# Tuning a nanobody against a minimal CRISPR polymerase domain

The target is a minimal CRISPR polymerase domain-containing protein from *Thermogemmatispora*, possibly just one domain of it.

Target: MGVIEHRSGYQVERVYGIDGDKIGARLEALFIQNDLAEIRRFSQRVTEAMEEIKRLIKCNDGDIVFCSGDSILFLGNFEDEWCRWILQRFAELTGCTASMGVGESPQEAYLGLKLAKAVGGGALIYYRQWETCP

Starting nanobody: QVQLVESGGGLVQVGGSLRLSCVVSGSNIDNSLLGWYRQAPGKRREMVADIYKPDNPTYAGSVKGRFTISRDNAKKTSYLQMNNVKPEDTGVYYCRLLGRKTYWGQGTQVTVSS

Computed backbone of the complex, before any changes:
């Protein structure tokens, strides 16, 4: 590492969920406009964005659990700025924002992602679920 | 171990040109965002330019049209060509590599004098 270590032991691996914002709504609008050429172009941009993001994850020691459509679930230990850059890459390539949820489990990552969408999309949300006391 | 070493800083006259270089060791840079940041005395470090793909660099408004960022992946090197420099360009220039972690160089001083 080129930086003085800021950790005090073993780094905890995290779960990340990323999903494009309003991709279905964009496609629906194009269907209603009967614009096959733009449907094809938009679909190609989303596909290319997902392939690039998968590559960036793997090249940075990420472990992809699944990738389907505009969604990826992956494992690793990534700094906030890298995560935000990934979201920025998606937006640059597709013209749509994406959201990311982060947690210590698939459930927390999913809930973080749902919250990111609820606050308007284009967000990175770290989520931690608290135990409920009786 | 990732290391970034800047070079090419120094004294330059207003309106002049200077080229900064940043050599990266200990990592492949092909899938990373490379950048240049600067910090003037008493100010926060600010973005100057970023480049991921050679044909799509991004610049701060204050340097657009005057500075050019480029990269040579085979040489693991980032370049910042500074043209028509102004007094406000004075500061320490830092190379940055954004991978899963952020890596910084130690910086190189650029001083613009009249």
């Amino acid at each position: 590492m080129g930086v003085i270590e800021h950790r005090s032991g073993y780094q905890v691996e995290r779960v990340y969920g990323i999903d494009g914002d309003k991709i279905g709504a964009r496609l629906e609008a194009l269907f209603i406009q009967n614009d096959l050429a733009e449907i094809r172009r938009f679909s190609q941009r989303v596909t290319e964005a997902m392939e690039e993001i998968k590559r960036l994850i793997k090249c940075n020691d990420g472990d992809i659990v699944f990738c389907s459509g505009d969604s990826i679930l992956f494992l690793g230990n990534f700094e906030d700025e890298w995560c935000r850059w990934i979201l920025q890459r998606f937006a640059e390539l597709t013209g749509c924002t994406a959201s990311m949820g982060v947690g210590e489990s698939p459930q927390e990552a999913y809930l973080g992602l749902k919250l990111a969408k609820a606050v308007g999309g284009g967000a990175l949300i770290y989520y931690r679920q608290w135990e409920t006391c009786p | 171990q990732v290391q970034l070493v800047e070079s090419g800083g120094g004294l330059v006259q207003v309106g002049g040109s200077l080229r900064l270089s940043c050599v990266v060791s200990g990592s492949n840079i092909d899938n990373s965002l490379l950048g240049w940041y600067r910090q003037a005395p008493g100010k926060r470090r600010e973005m100057v330019a970023d480049i991921y793909k050679p044909d799509n660099p991004t610049y701060a408004g204050s340097v657009k049209g005057r500075f050019t960022i480029s990269r040579d992946n085979a040489k693991k090197t980032s370049y910042l060509q500074m043209n028509n420099v102004k007094p406000e360009d004075t500061g320490v220039y830092y190379c940055r590599l954004l991978g899963r972690k952020t890596y910084w160089g130690q910086g190189t001083q650029v001083t613009v004098s009249s």

The site on the target combined helical residues (E52, R55, L56, C59, E81, W82, W85, R89, E92) with loop residues (Q11, N60, D61, N77, F78, E79), mixing greasy surfaces with many acidic side chains. The nanobody met it with all three binding loops, CDR1, CDR2 and CDR3. Numbering runs sequentially along each chain, without an antibody scheme.

All structures and binding outcomes here were computed, and none was measured in the lab. Each mutant was built on the best design so far, and every substitution was in the nanobody.

## 1. K53→R/L98→I

K53 in CDR2 only grazed the target's E52, while L98 in CDR3 rested against the target's E81, W82 and W85. The pair was flagged as probably much looser than the starting design.

No reliable bound structure emerged. Isoleucine branches closer to the backbone than leucine and may have fitted poorly beside the tryptophans, but either substitution could have been responsible.

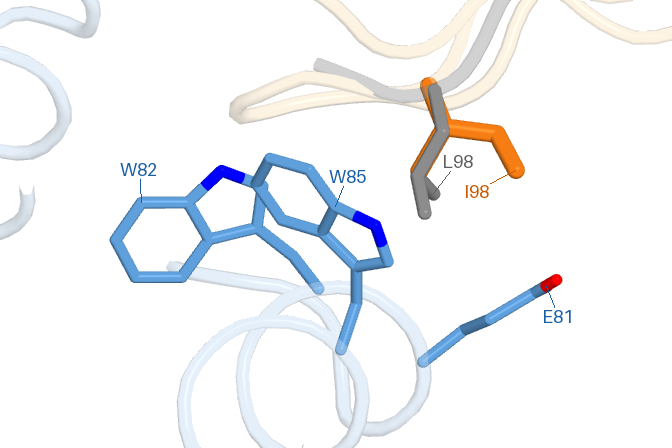
L98→I beside the target's E81, W82 and W85, with the old side chain in gray, the new one in orange and target residues in blue. Each close-up shows one of several predicted models, with close polar atoms joined by dashes; the text counts only contacts that most of the models share.

## 2. Y52→V

Y52 in CDR2 hydrogen-bonded to the target's E52 and lay against its L56, W85 and R89. The valine variant was predicted to be a far weaker binder.

Its position on the target was uncertain. Valine has neither tyrosine's broad ring nor its hydroxyl, so it probably could not span this patch.

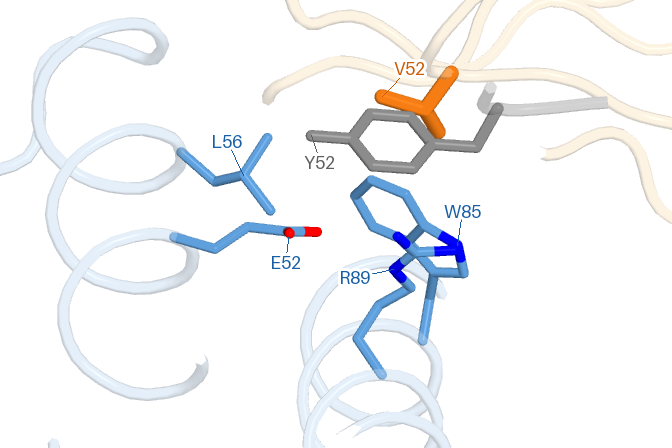
Y52→V with the target's E52, L56, W85 and R89.

## 3. R100→W

R100 in CDR3 formed a salt bridge with the target's D61, touched F78, and hydrogen-bonded through its backbone to N60 and the backbone of E79. Tryptophan badly underperformed it in the prediction.

W100 kept the backbone bonds and leaned on N60 and F78, but the salt bridge was gone. Aromatic bulk was apparently a poor trade for positive charge beside an acidic loop.

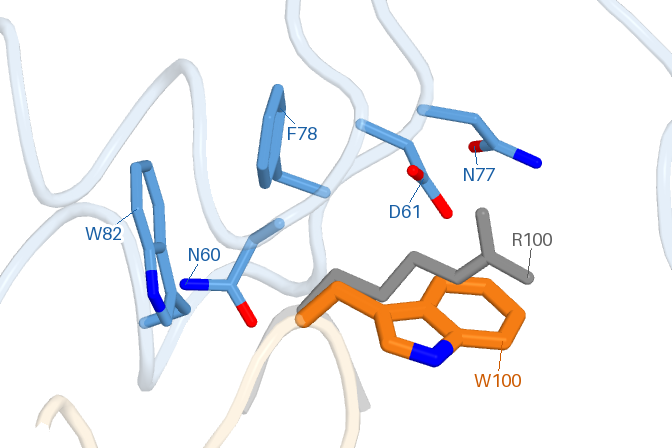
R100→W with the target's N60, D61, N77, F78 and W82.

## 4. T102→R

T102 in CDR3 hydrogen-bonded to the target's E79 through both backbone and side chain. Arginine appeared highly detrimental to predicted binding.

The complex could not be modelled with confidence. Although arginine complements the charge of the target's E79 and E81, it may have been too long for this close approach.

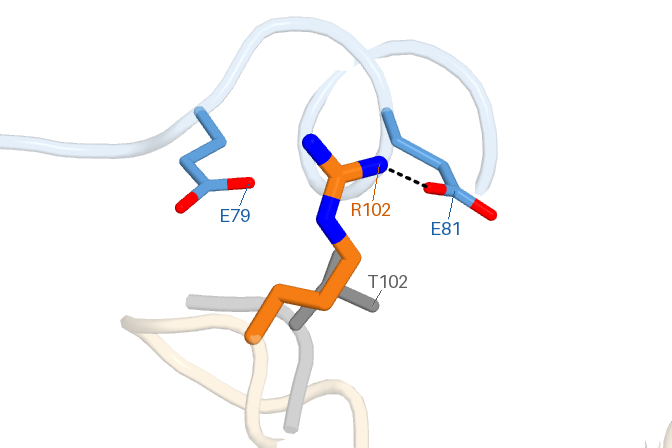
T102→R near the target's E79 and E81.

## 5. Y52→P/Y103→T

This mutant replaced Y52, which covered the target's E52, L56, W85 and R89, and Y103 in CDR3, which had no lasting target contact. It came out as probably far looser than the starting design.

No convincing binding mode was found. Losing the Y52 ring was a plausible cause, given the valine result, though Y103→T may have contributed.

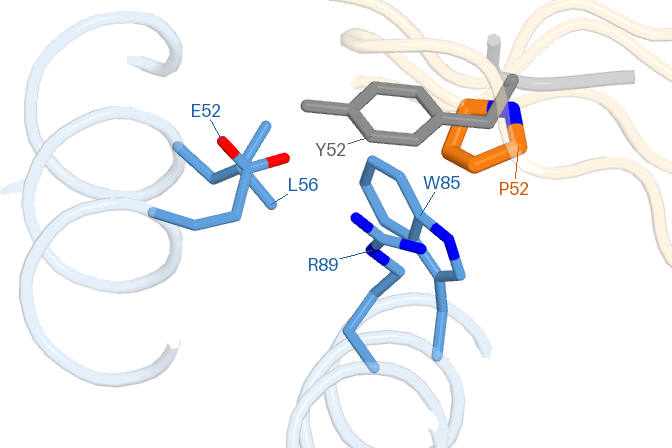
Y52→P with the target's E52, L56, W85 and R89.

## 6. N56→D/T102→S

N56 in CDR2 made no consistent contact, while T102 held the target's E79. The variant was predicted to be a stronger binder and became the best design so far.

S102 kept the backbone bond to E79, and D56 sat near the target's E92, a like charge. These contacts did not explain the gain, and neither substitution could be credited separately. Both were carried forward.

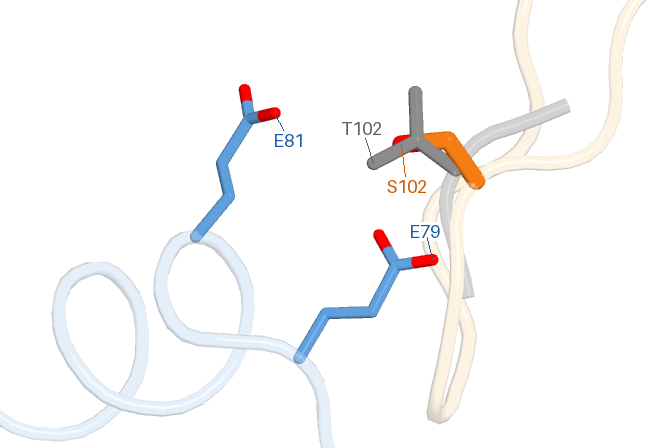
T102→S near the target's E79 and E81.

## 7. G99→S/S102→D

G99 in CDR3 brushed the target's N60 and W82, and the backbone of S102 bonded to E79. In the prediction, this pair fell far short of the best design so far.

The nanobody had no dependable placement. Aspartate beside the target's E79 and E81 could have been repelled, but this mutant alone could not separate that from the loss of glycine.

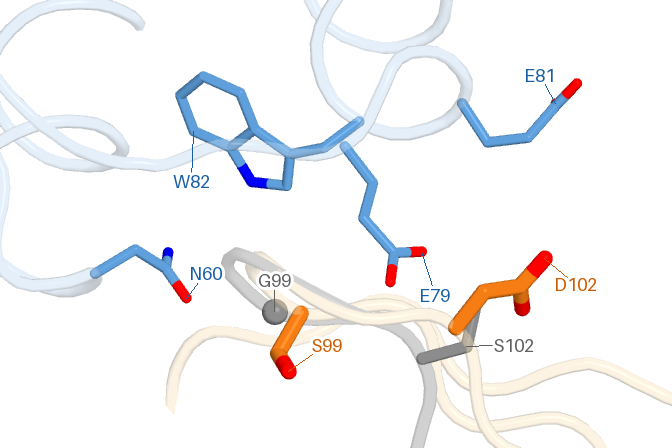
S102→D and G99→S with the target's N60, E79, E81 and W82.

## 8. L33→F

L33 in CDR1 sat against the target's W85. Phenylalanine looked very damaging to modelled binding.

The nanobody adopted a different pose, with F33 against the target's R55 and C59 instead. The larger ring probably did not fit the space beside W85.

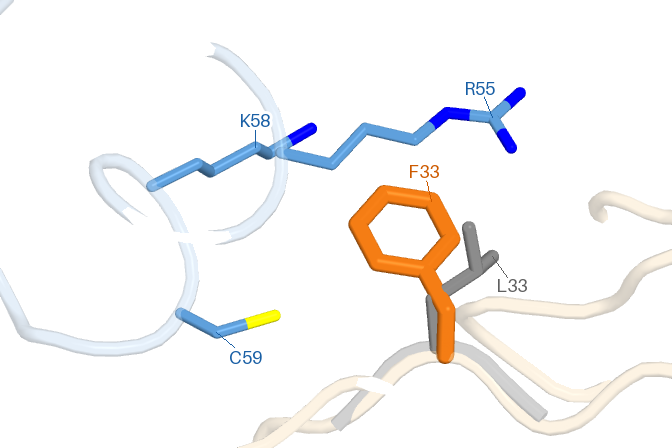
L33→F with the target's R55, K58 and C59, the old binder laid onto the new pose.

## 9. G99→S

Here the glycine that skimmed the target's N60 and W82 was replaced on its own. The mutant was flagged as probably tighter and became the best design so far.

S99 made a backbone hydrogen bond to W82, perhaps because a less flexible residue steadied the loop. The result also pointed to S102→D as the liability in mutant 7.

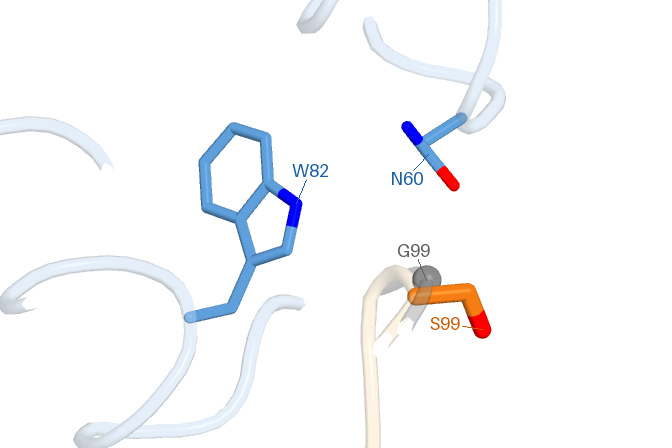
G99→S beside the target's N60 and W82.

## 10. L33→I

L33, still against the target's W85, was exchanged for its isomer. The variant was computed to bind much more weakly.

I33 also touched W85, so the contacts offered little explanation. The fit may have depended on leucine's exact shape.

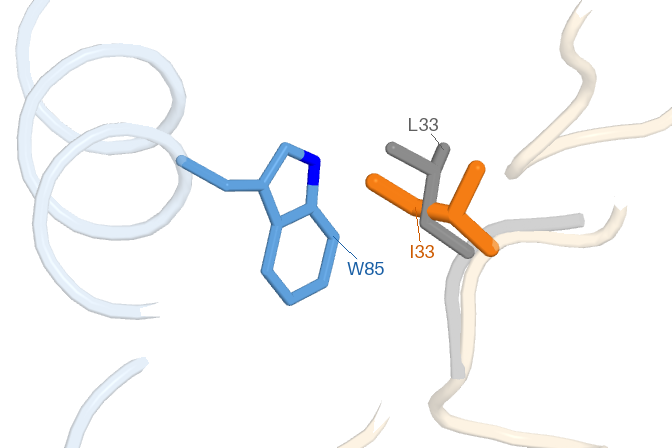
L33→I beside the target's W85.

## 11. R100→M

In the best design so far, R100 touched the target's F78 and paired with the backbone of E79. Methionine underperformed it in the prediction.

M100 kept those contacts and also lay against the target's D61. No salt bridge was present just before the change, so the contacts did not account for the drop, but a neutral side chain may have given up broader attraction to this acidic loop.

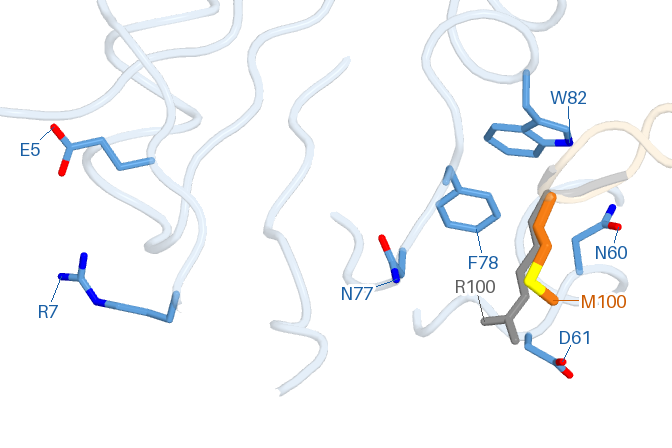
R100→M with the target's E5, R7, N60, D61, N77, F78 and W82.

## 12. L33→F/S102→P

L33 touched the target's W85, while S102 now bonded to E79 through side chain as well as backbone. The combination appeared detrimental to predicted binding.

The pose changed, putting F33 against the target's R55, K58 and C59, and P102 against W85. Proline lacks serine's hydroxyl and backbone NH, but L33→F had already shifted the pose alone, so proline's share was unclear.

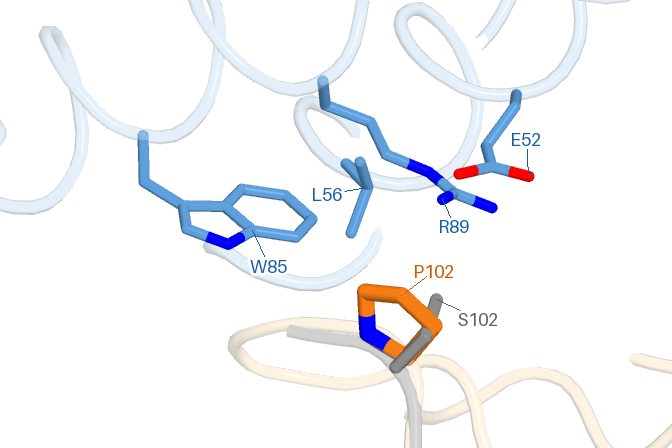
S102→P with the target's E52, L56, W85 and R89, the old binder laid onto the new pose.

## 13. S99→P

S99 had a backbone hydrogen bond to the target's W82. Proline came out as probably tighter, giving a new best design so far.

The backbone of P99 bonded to both N60 and W82. Elsewhere, the nanobody's framework residue Y37 gained a hydrogen bond to the target's E81, L98 reached E79, and R100 settled against N60. Glycine, serine and proline are progressively more restricted, suggesting that stiffening CDR3 here held it in a suitable shape.

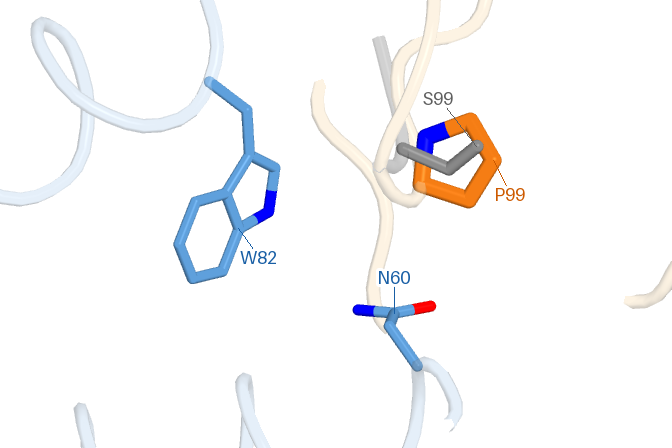
S99→P beside the target's N60 and W82.

## 14. K101→R

K101 in CDR3 made only glancing contact with the target's Q11 and E79. The arginine variant was predicted to be a roughly equivalent binder and was not kept.

R101 lay against E79 without forming a salt bridge. Either long, positive side chain seemed acceptable at this peripheral spot.

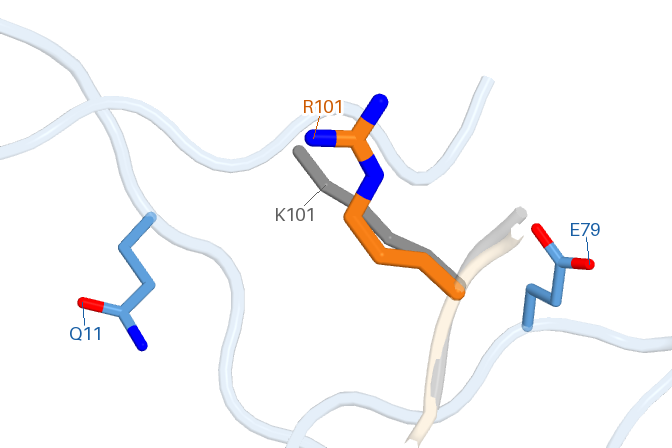
K101→R near the target's Q11 and E79.

## 15. R100→P

R100 now touched the target's N60 and F78, formed a salt bridge with D61, and hydrogen-bonded to the backbones of N77 and E79. Proline was predicted to trail far behind the best design so far.

No trustworthy complex was obtained. Proline removed both the charge and the backbone NH available to pair with E79, which probably outweighed any benefit of rigidity.

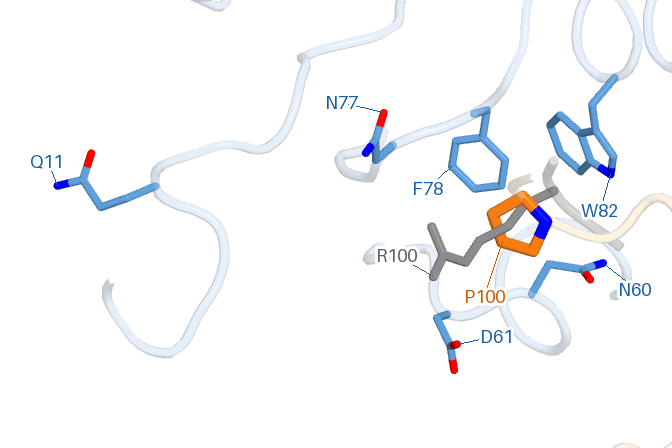
R100→P with the target's Q11, N60, D61, N77, F78 and W82.

## 16. L33→V

The leucine against the target's W85 was shortened to valine. This appeared severely harmful to modelled binding.

V33 still touched W85, but other contacts disappeared: Y52 with the target's R89, L98 with E81, and a salt bridge between K53 and E52. With larger, isomeric and smaller replacements all faring poorly, leucine's shape probably helped seat the neighbouring loops.

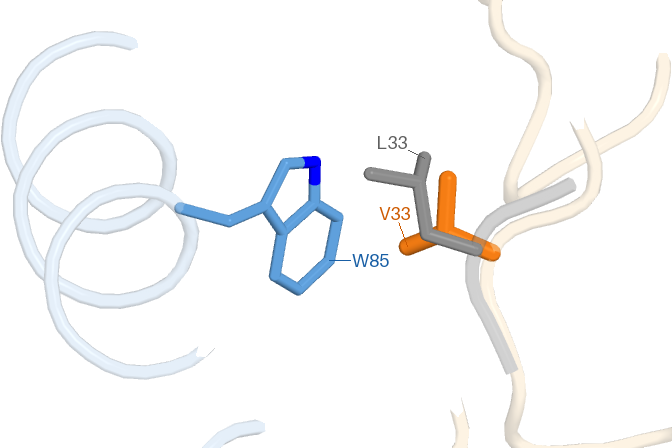
L33→V beside the target's W85.

## The resulting design

The overall best was mutant 13, carrying N56→D/G99→P/T102→S relative to the start. It was predicted to bind far better than the starting nanobody, with a confidently modelled interface.

Final nanobody: QVQLVESGGGLVQVGGSLRLSCVVSGSNIDNSLLGWYRQAPGKRREMVADIYKPDDPTYAGSVKGRFTISRDNAKKTSYLQMNNVKPEDTGVYYCRLLPRKSYWGQGTQVTVSS

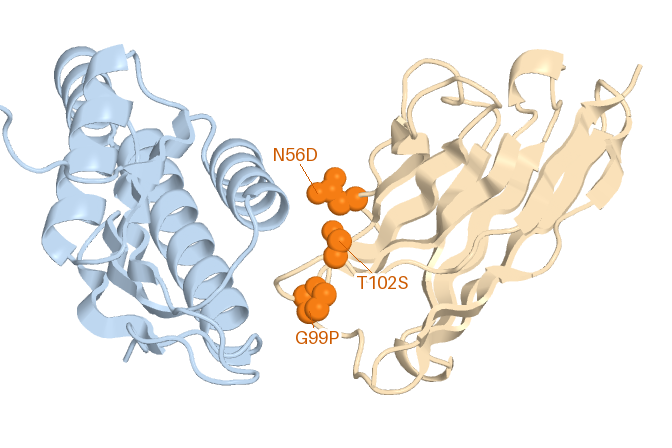
The whole final complex, with the target in pale blue, the nanobody in pale orange and the side chains that differ from the start as orange spheres.

## What this target wants

On the target's helices, the predictions favored nonpolar side chains of particular shapes: leucine at nanobody position 33 against W85, and tyrosine at 52 across E52, L56, W85 and R89. L98 also lay against the target's E79, E81 and W82, though it was never changed alone.

Along the target's loops, they favored proline at nanobody position 99 and arginine at 100, with its charge toward D61 and its backbone paired with E79. Position 102 suited a small hydroxyl residue beside E79, while 101 accepted lysine or arginine.

The final model also contained salt bridges from the nanobody's K53, D56 and R96 to the target's E52, R89 and E81 respectively, and hydrogen bonds from N31 to R55 and Y37 to E81. Their individual contributions were not isolated.

The predictions argued against reshaping L33, shrinking Y52, neutralizing R100, or putting arginine and probably aspartate at 102. Rigidity was favored only locally: proline improved predicted binding at 99 and greatly weakened it one residue later.